User: The target is the (S)-ureidoglycine aminohydrolase cupin domain-containing protein: MIEHNVYFEGKVQSLGFNSDRGEATVGVCEPGTYTVPTDTEEHLTFLSGRGRVKLPDQDWKTINVGDTIVAPAGVEVIWEVAPGADACYFCLFR

The starting antibody Fv, with heavy (HC) and light (LC) chains each numbered sequentially, is: VH: QVQLTESGPGLVAPSQSLSITCTVSGFRLFHKEIHWVRQPPGKGLEWLVVIEPYGQKVYNSALKSRLSISKDNSKSQVFLKMNSLQTDDTAMYYCARDNQFSYWGQGTTLTVSS VL: DIELTQSPATLSVTPGDSVSLSCRASQSVGSRLHWYQQKSHESPRLLIKYASSLDSGIPSRFSGSGSGTDFTLSINSVETEDFGMYFCQQSYKYPYTFGGGTKLEIK

Backbone model:
């Protein structure tokens, strides 16, 4: 079943679904900085927009469209979407 | 199967505090938003508050000074607290999942009476 | 806050009649409007989500239409189990709000 999810007072929203590669979401983010906890390992692919990510114990990394970021289970990841446009992503849960 | 179950004190005196619990099963609370909605006897529905998957909270401004919401993901429980109860807080209290309220609990009745 | 006005307040019909219930929003809510049925002593039940999408397990005699500010719930050939209260709700902007309800009752 396709399920709509709302985060950060509506600034981030996603549709959850069962993909041919397992549980996934497609989402959009308004410009801003978001601290996102992980339950399981996540593989997030950036589809549109400008941003950067800070994984645990790492420096900020610019995210290019088409890049996939692997976030370990049980951590906090900081996502930043640059001003001027919303961002779009695809996430697989592992 | 998705289930939500509310539990609360039933009867409370004016000026005291309400604590009610929504216990969920069939899904991971970490991934889903939970809302509280109330319905006074014979009346319509009033949205109270949401707690989002990552812990962000949005309160109905009319009640914001008296409400607090929290959750424990590991226990699959969401907690609603309301202070300074008045007789017009008498209602059925529901928890519900998703912004289109796909799933509702059975509700728990609160009566505020001296 | 976005106010939802439902009309009529009460609708008396005979089983087999077809009916339409109205919900009007004080400002556009796009398609983020949902319909619920509530029978006596029961929790609300989601019927229609996102203006026109029938929820799983809901009979096909129910349908929804509209966008923006004007929305309609239609019941083709009312059955005896359909009598009760009907509410609309918007999820476009906090605070989420409900309409005052339409009572569908037997004539």
């Amino acid at each position: 079943m396709i399920e709509h999810n709302v985060y950060f007072e509506g600034k981030v929203q996603s549709l959850g679904f069962n993909s041919d590669r397992g549980e996934a979401t497609v989402g959009v983010c308004e410009p801003g900085t978001y601290t996102v906890p992980t339950d399981t390992e996540e593989h997030l692919t950036f589809l549109s927009g400008r941003g950067r990510v800070k994984l645990p114990d790492q420096d900020w990394k610019t995210i290019n469209v088409g890049d996939t970021i692997v976030a370990p289970a049980g951590v906090e990841v900081i996502w930043e979407v640059a001003p001027g446009a919303d961002a779009c992503y695809f996430c697989l849960f592992r | 199967q998705v289930q939500l179950t509310e539990s609360g004190p039933g009867l409370v005196a004016p000026s005291q505090s309400l604590s009610i619990t929504c216990t969920v099963s069939g899904f991971r609370l970490f991934h889903k938003e939970i809302h509280w909605v109330r319905q006074p006897p014979g009346k319509g529905l009033e949205w109270l508050v949401v707690i989002e998957p990552y812990g962000q909270k949005v309160y109905n401004s009319a009640l914001k000074s008296r409400l607090s919401i929290s959750k424990d993901n590991s226990k699959s429980q969401v907690f609603l607290k309301m202070n300074s109860l008045q007789t017009d807080d008498t209602a059925m209290y529901y928890c519900a999942r998703d912004n289109q309220f796909s799933y509702w609990g059975q509700g728990t009745t609160l009566t505020v009476s001296s | 806050d976005i106010e939802l006005t439902q009309s009529p307040a009460t609708l008396s019909v005979t089983p087999g009649d077809s009916v339409s219930l109205s919900c009007r929003a004080s400002q556009s809510v796009g398609s983020r409007l949902h319909w619920y049925q509530q029978k006596s002593h029961e929790s609300p039940r989601l019927l229609i989500k996102y203006a026109s999408s029938l929820d799983s397990g809901i009979p096909s005699r129910f349908s929804g239409s509209g966008s923006g500010t004007d929305f309609t719930l239609s019941i083709n050939s009312v059955e005896t189990e359909d009598f009760g209260m009907y509410f609309c709700q918007q999820s476009y902007k906090y605070p989420y709000t409900f309409g005052g309800g339409t009572k569908l009752e037997i004539k």

Model: All structures and binding outcomes here are computed predictions, with no experiments behind them.

User: HC Y54, in CDR-H2, rests against target Y7, F8, V36 and P37, while HC Y103, in CDR-H3, grazes target M1. Would you expect HC Y54L with HC Y103F to loosen the binder's hold?

Model: Yes, the predicted hold loosens greatly, and no reliable pose emerges. Losing the ring at HC 54 is a plausible cause, but this round cannot separate the mutations.

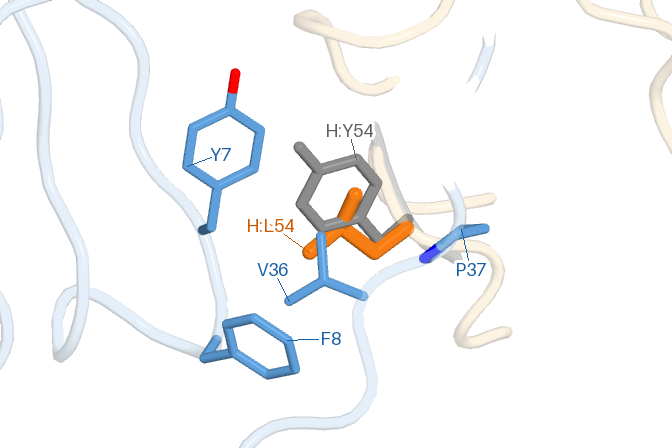
HC Y54L is shown with the old side chain gray, the new one orange, and target Y7, F8, V36 and P37 blue. Dashes in these pictures mark polar contacts in a single prediction; only those that persist from model to model count as bonds in the text.

User: Does HC Y54W alone, at that same patch, give the target a stronger partner than the incumbent?

Model: No, a far weaker one is predicted, with no convincing placement. Tryptophan is aromatic, but its bulk may be hard to accommodate in this design.

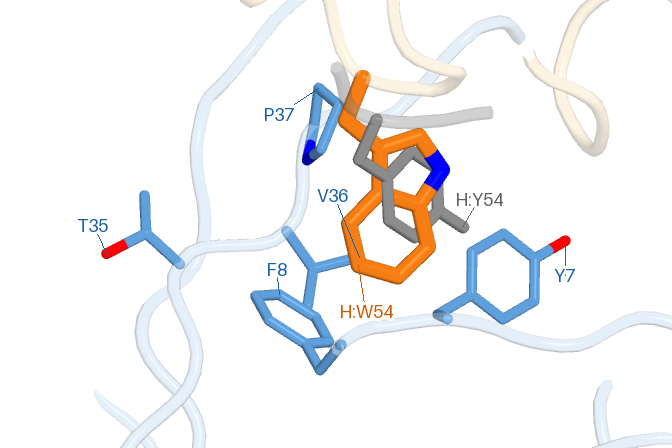
HC Y54W is shown with target Y7, F8, V36 and P37.

User: HC V58, in CDR-H2, lies against target E9. How does HC V58P alter recognition?

Model: Predicted recognition worsens sharply, leaving the pose uncertain. Proline restricts the backbone and lacks an amide hydrogen, so it may distort this stretch.

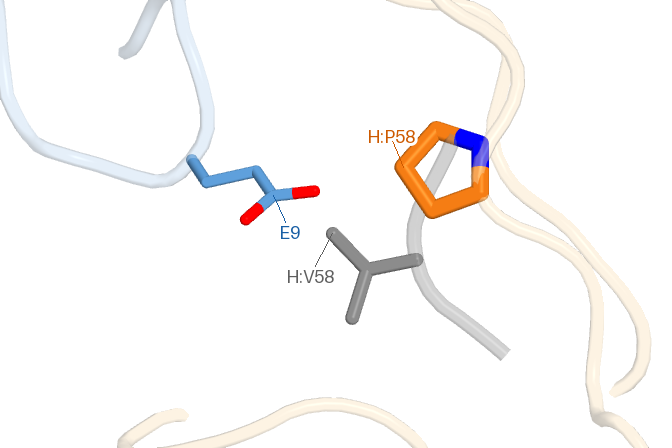
HC V58P is shown beside target E9.

User: HC E33, in CDR-H1, hydrogen-bonds to the backbone of target V6. Is HC E33A better, worse or the same for binding?

Model: Better, as modelled, so it becomes the incumbent. Alanine makes no lasting contact. The hydrogen bonds from HC K32 to target N5 and HC N99 to target H4 also go, as does HC E52's packing against target F8. Removing a carboxylate that is costly to bury may outweigh these losses.

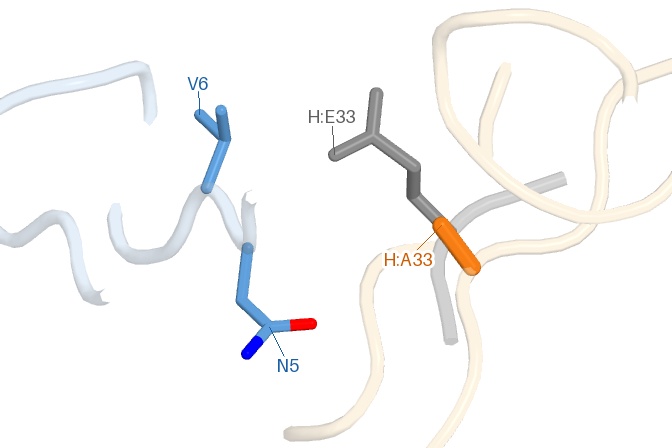
HC E33A is shown with target N5 and V6.

User: LC Y94, in CDR-L3, brushes target V6 and E9, and HC Y54 still covers its hydrophobic patch. Is binding preserved with HC Y54T plus LC Y94Q?

Model: No, predicted binding is greatly reduced, with no dependable pose. Two aromatic rings give way to smaller polar groups, and either loss could be responsible.

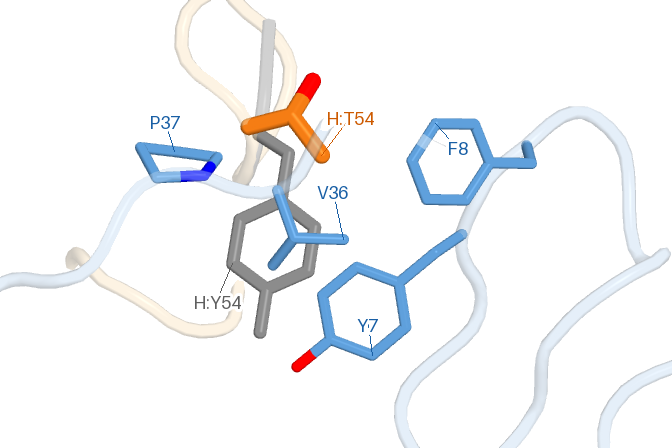
HC Y54T is shown with target Y7, F8, V36 and P37.

User: LC K93, in CDR-L3, has no stable target contact. What is the expected affinity change for LC K93S?

Model: None to speak of, and the incumbent stays. Serine makes no lasting contact either, which probably explains the tolerance, although LC R32 loses its hydrogen bond to target Q13.

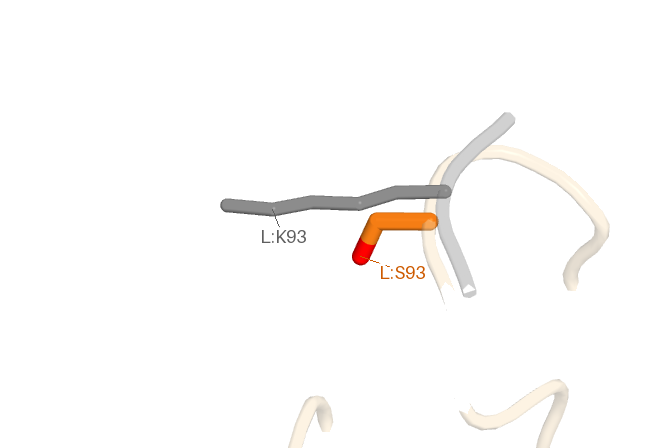
LC K93S is shown with no target residue close enough to draw.

User: HC P53, in CDR-H2, touches target Y7, and LC R32, in CDR-L1, hydrogen-bonds to target H4 and Q13. Would you expect HC P53I with LC R32N to loosen the hold?

Model: Yes, the modelled hold loosens drastically, and the binder finds no clear position. Isoleucine may reshape the loop, or asparagine may fall short of arginine's partners.

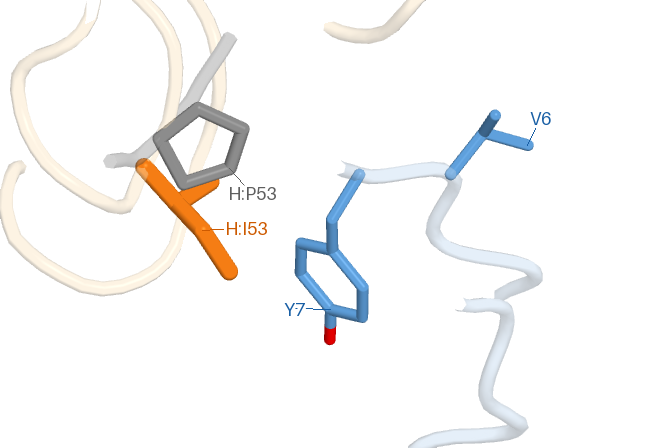
HC P53I is shown with target V6 and Y7.

User: Does LC Y94E, replacing the ring that skims target V6 and E9, make a stronger partner?

Model: No, a much weaker one is predicted, without a trustworthy pose. Glutamate may repel target E9, and the ring may matter more than its light contacts suggest.

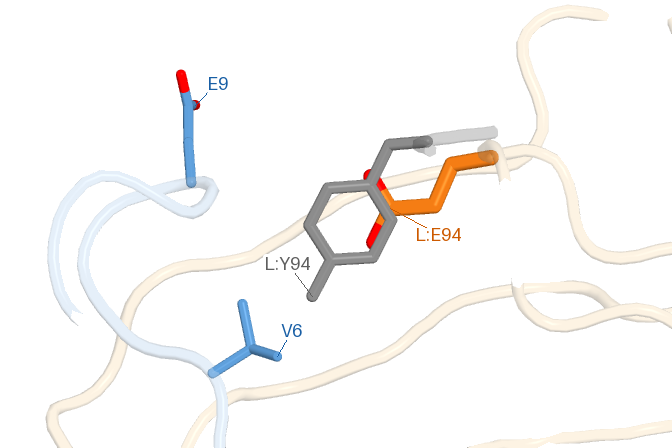
LC Y94E is shown with target V6 and E9.

User: HC D98, in CDR-H3, sits near target E3, another negative charge. How does HC D98N alter recognition?

Model: Predicted recognition improves, and the mutation joins HC E33A in the incumbent. Asparagine hydrogen-bonds to target E3, N5 and the H4 backbone. HC H31, K32 and E52 also gain packing against target F93, E3 and F8, respectively. The neutral amide probably relieves repulsion while keeping a similar shape.

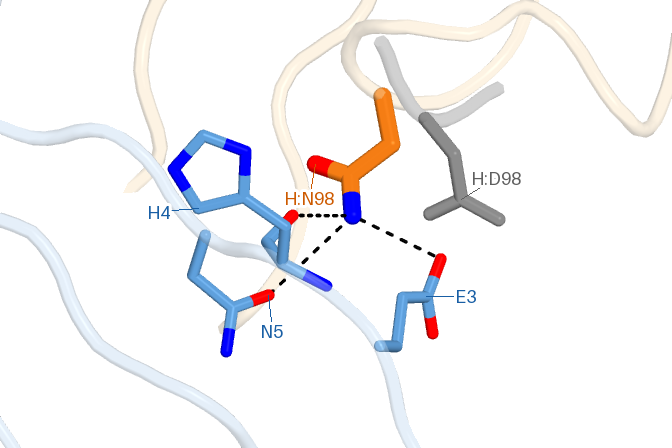
HC D98N is shown with target E3, H4 and N5.

User: HC R28, in CDR-H1, forms a salt bridge with target D39. Is HC R28N better, worse or the same?

Model: About the same in predicted binding, so it is not kept. Asparagine hydrogen-bonds to target D39, apparently an adequate substitute for the charge pair.

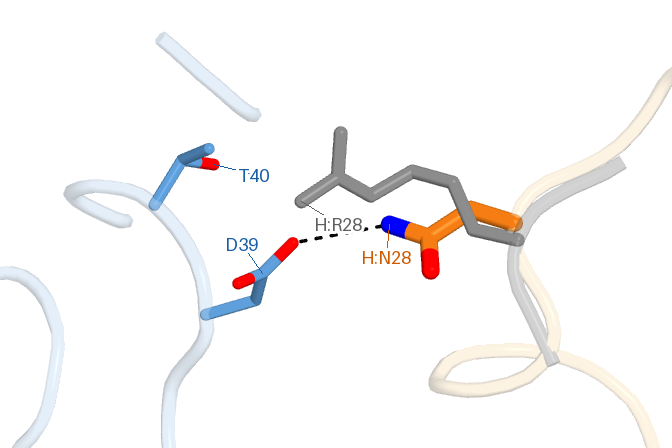
HC R28N is shown with target D39 and T40.

User: LC Y50, in CDR-L2, hydrogen-bonds to target H4. Is binding preserved with LC Y50F?

Model: Yes, predicted binding is essentially preserved, and the incumbent stands. Phenylalanine leans on target H4, suggesting that the hydroxyl is dispensable. HC K32's packing against target E3 and HC N98's bond to the target H4 backbone disappear without evident cost.

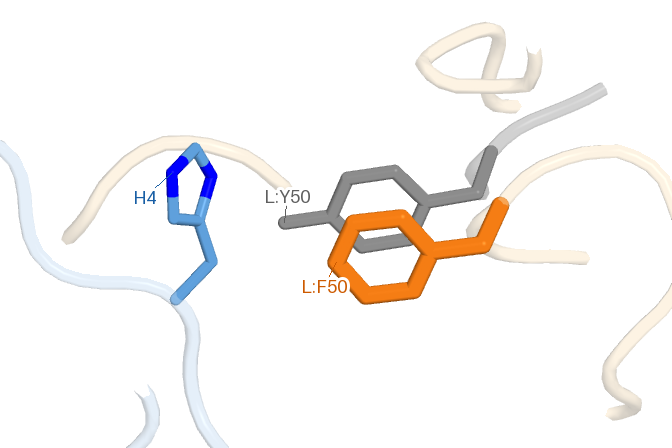
LC Y50F is shown beside target H4.

User: HC N99, in CDR-H3, bonds to the target H4 backbone and touches target V6. What affinity change is expected from HC N99L together with HC Y54F at the hydrophobic patch?

Model: A predicted decrease. HC F54 keeps tyrosine's partners, and HC L99 lies against target H4 and V6. However, HC 98 and 99 both lose their bonds to the target backbone, and packing by HC E52 on target F8 and LC Y94 on target E9 goes. Lost polar contacts may contribute, but neither mutation is isolated.

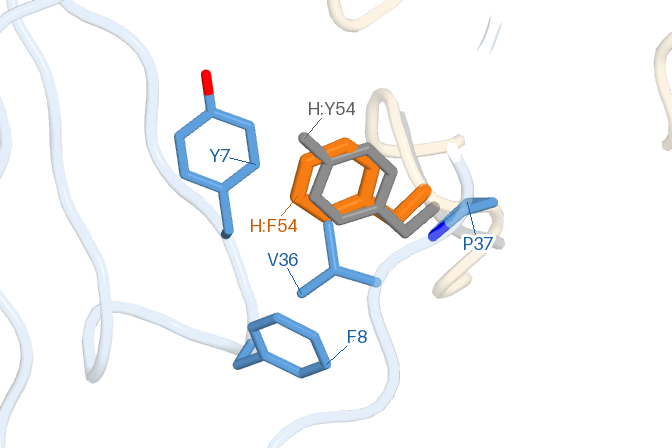
HC Y54F is shown with target Y7, F8, V36 and P37.

User: HC I34, in CDR-H1, has no persistent target contact, while HC Y54 keeps its patch. Would you expect HC I34M with HC Y54W to loosen the hold?

Model: No, the predicted hold is about unchanged, and neither is adopted. Methionine stays out of steady contact, while tryptophan keeps the patch and adds target V12. Lost contacts from HC K32, E52 and N98 may offset that gain.

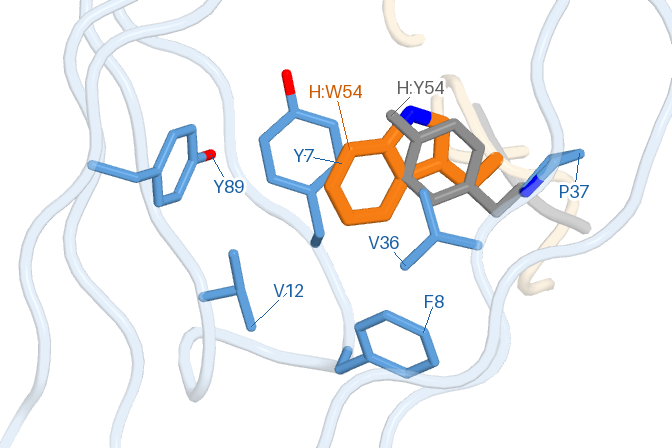
HC Y54W is shown with target Y7, F8, V12, V36 and P37.

User: Does HC Y54I, replacing the ring against target Y7, F8, V36 and P37, make a stronger partner?

Model: No, a far weaker one is predicted, with no settled pose. Hydrophobicity alone seems insufficient, since branched isoleucine cannot supply a broad, flat face.

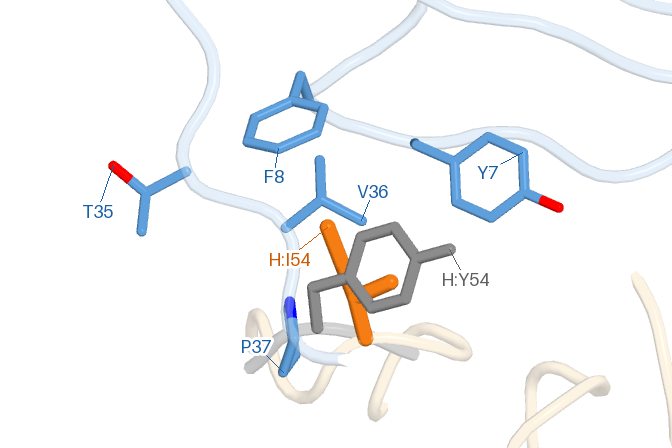
HC Y54I is shown with target Y7, F8, V36 and P37.

User: HC Q100, in CDR-H3, only just reaches target E3 and H4. How does HC Q100E alter recognition?

Model: Modelled recognition is essentially unchanged, so the incumbent remains. Glutamate has no steady partner, HC K32 loses its packing against target E3, and HC N98 loses its bonds to target E3 and H4. Those contacts appear expendable.

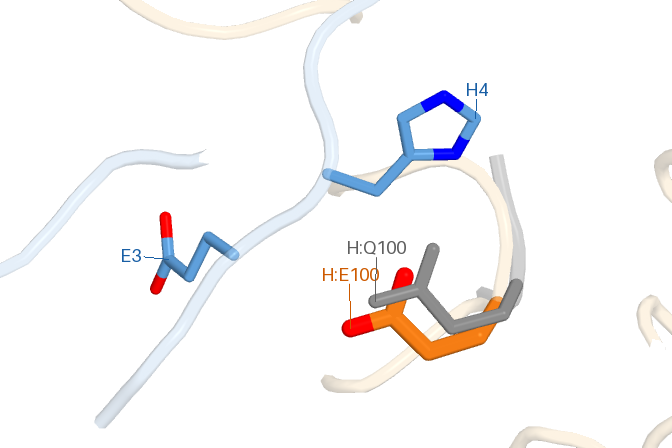
HC Q100E is shown with target E3 and H4.

User: HC R28 still pairs with target D39, and HC Q100 still grazes target E3 and H4. Is HC R28K with HC Q100D better, worse or the same?

Model: Better in predicted binding, and both enter the incumbent. Lysine keeps the salt bridge, and aspartate makes no lasting contact. HC N98 and N99 lose their bonds to the target H4 backbone, and HC K32 its packing against target E3. The contacts do not explain the gain, and neither mutation can take sole credit.

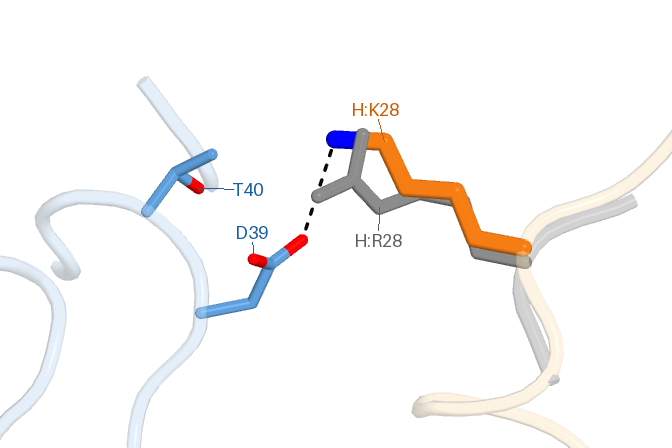
HC R28K is shown with target D39 and T40.

User: HC E52, in CDR-H2, touches target Y7 and hydrogen-bonds to the backbone of target F8 and E9. Is binding preserved with HC E52M?

Model: No, computed binding falls steeply, with no credible pose. Methionine cannot replace the carboxylate's bonds, which probably anchor this target loop.

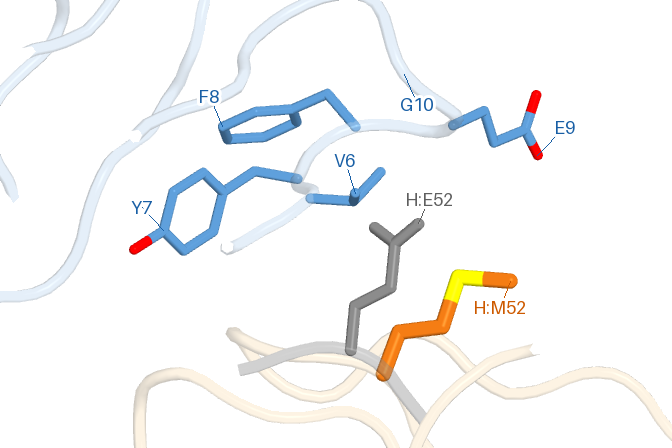
HC E52M is shown with target Y7, F8 and E9.

User: HC Y54 still meets target Y7, F8, V36 and P37. What is the expected affinity change for HC Y54W alone on this incumbent?

Model: None to speak of is predicted, so tyrosine stays. Tryptophan keeps those contacts and adds target V12. The same mutation is very damaging in the starting design, so tolerance seems to depend on the rest of the interface.

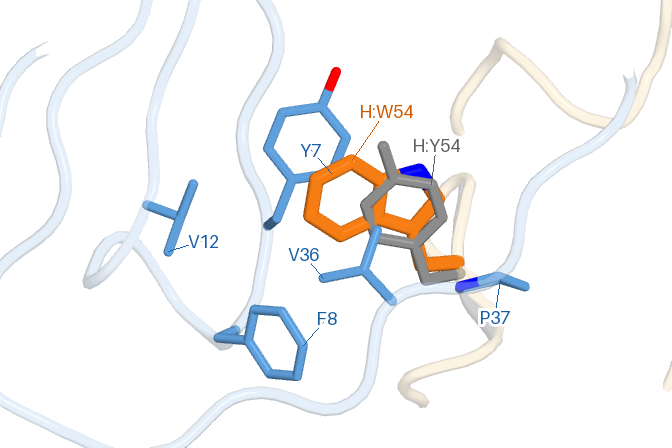
HC Y54W is shown with target Y7, F8, V12, V36 and P37.

User: Which design is best overall?

Model: The one carrying HC R28K, E33A, D98N and Q100D. Its predicted binding is far better than the starting design's, with moderate confidence in the interface: VH: QVQLTESGPGLVAPSQSLSITCTVSGFKLFHKAIHWVRQPPGKGLEWLVVIEPYGQKVYNSALKSRLSISKDNSKSQVFLKMNSLQTDDTAMYYCARNNDFSYWGQGTTLTVSS VL: DIELTQSPATLSVTPGDSVSLSCRASQSVGSRLHWYQQKSHESPRLLIKYASSLDSGIPSRFSGSGSGTDFTLSINSVETEDFGMYFCQQSYKYPYTFGGGTKLEIK

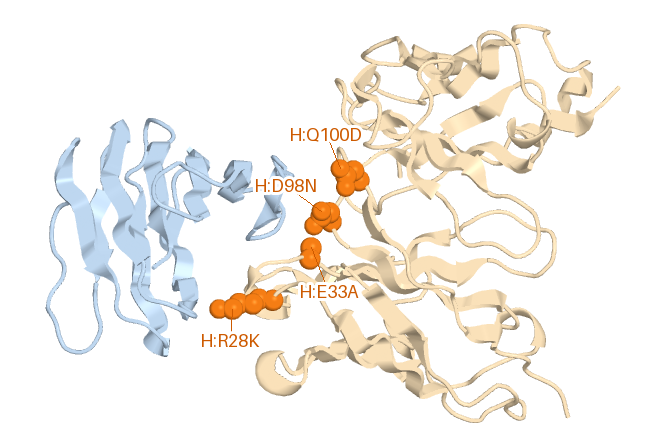
The final complex is shown with the target pale blue, the binder pale orange and the mutated side chains as orange spheres.

User: What does this target want from a binder?

Model: The predictions favor an aromatic ring at HC 54, most dependably tyrosine, against target Y7, F8, V36 and P37, and glutamate at HC 52 to hold the target F8 and E9 backbone. They prefer small alanine at HC 33 and neutral asparagine at HC 98 to the original acids. HC N98's bonds do not persist in the final design, so charge relief may matter more.

Target D39 accepts a positive or hydrogen-bonding partner at HC 28, and target H4 either tyrosine or phenylalanine at LC 50. HC K32 and R97 form salt bridges with target E3, and HC F30 covers target P37 to D39, though these binder positions go untested.

The predictions argue against isoleucine at HC 54, methionine at HC 52, proline at HC 58 and glutamate at LC 94. Paired mutations also suggest caution with other nonaromatic residues at HC 54 and with replacing HC P53, HC N99 or LC R32.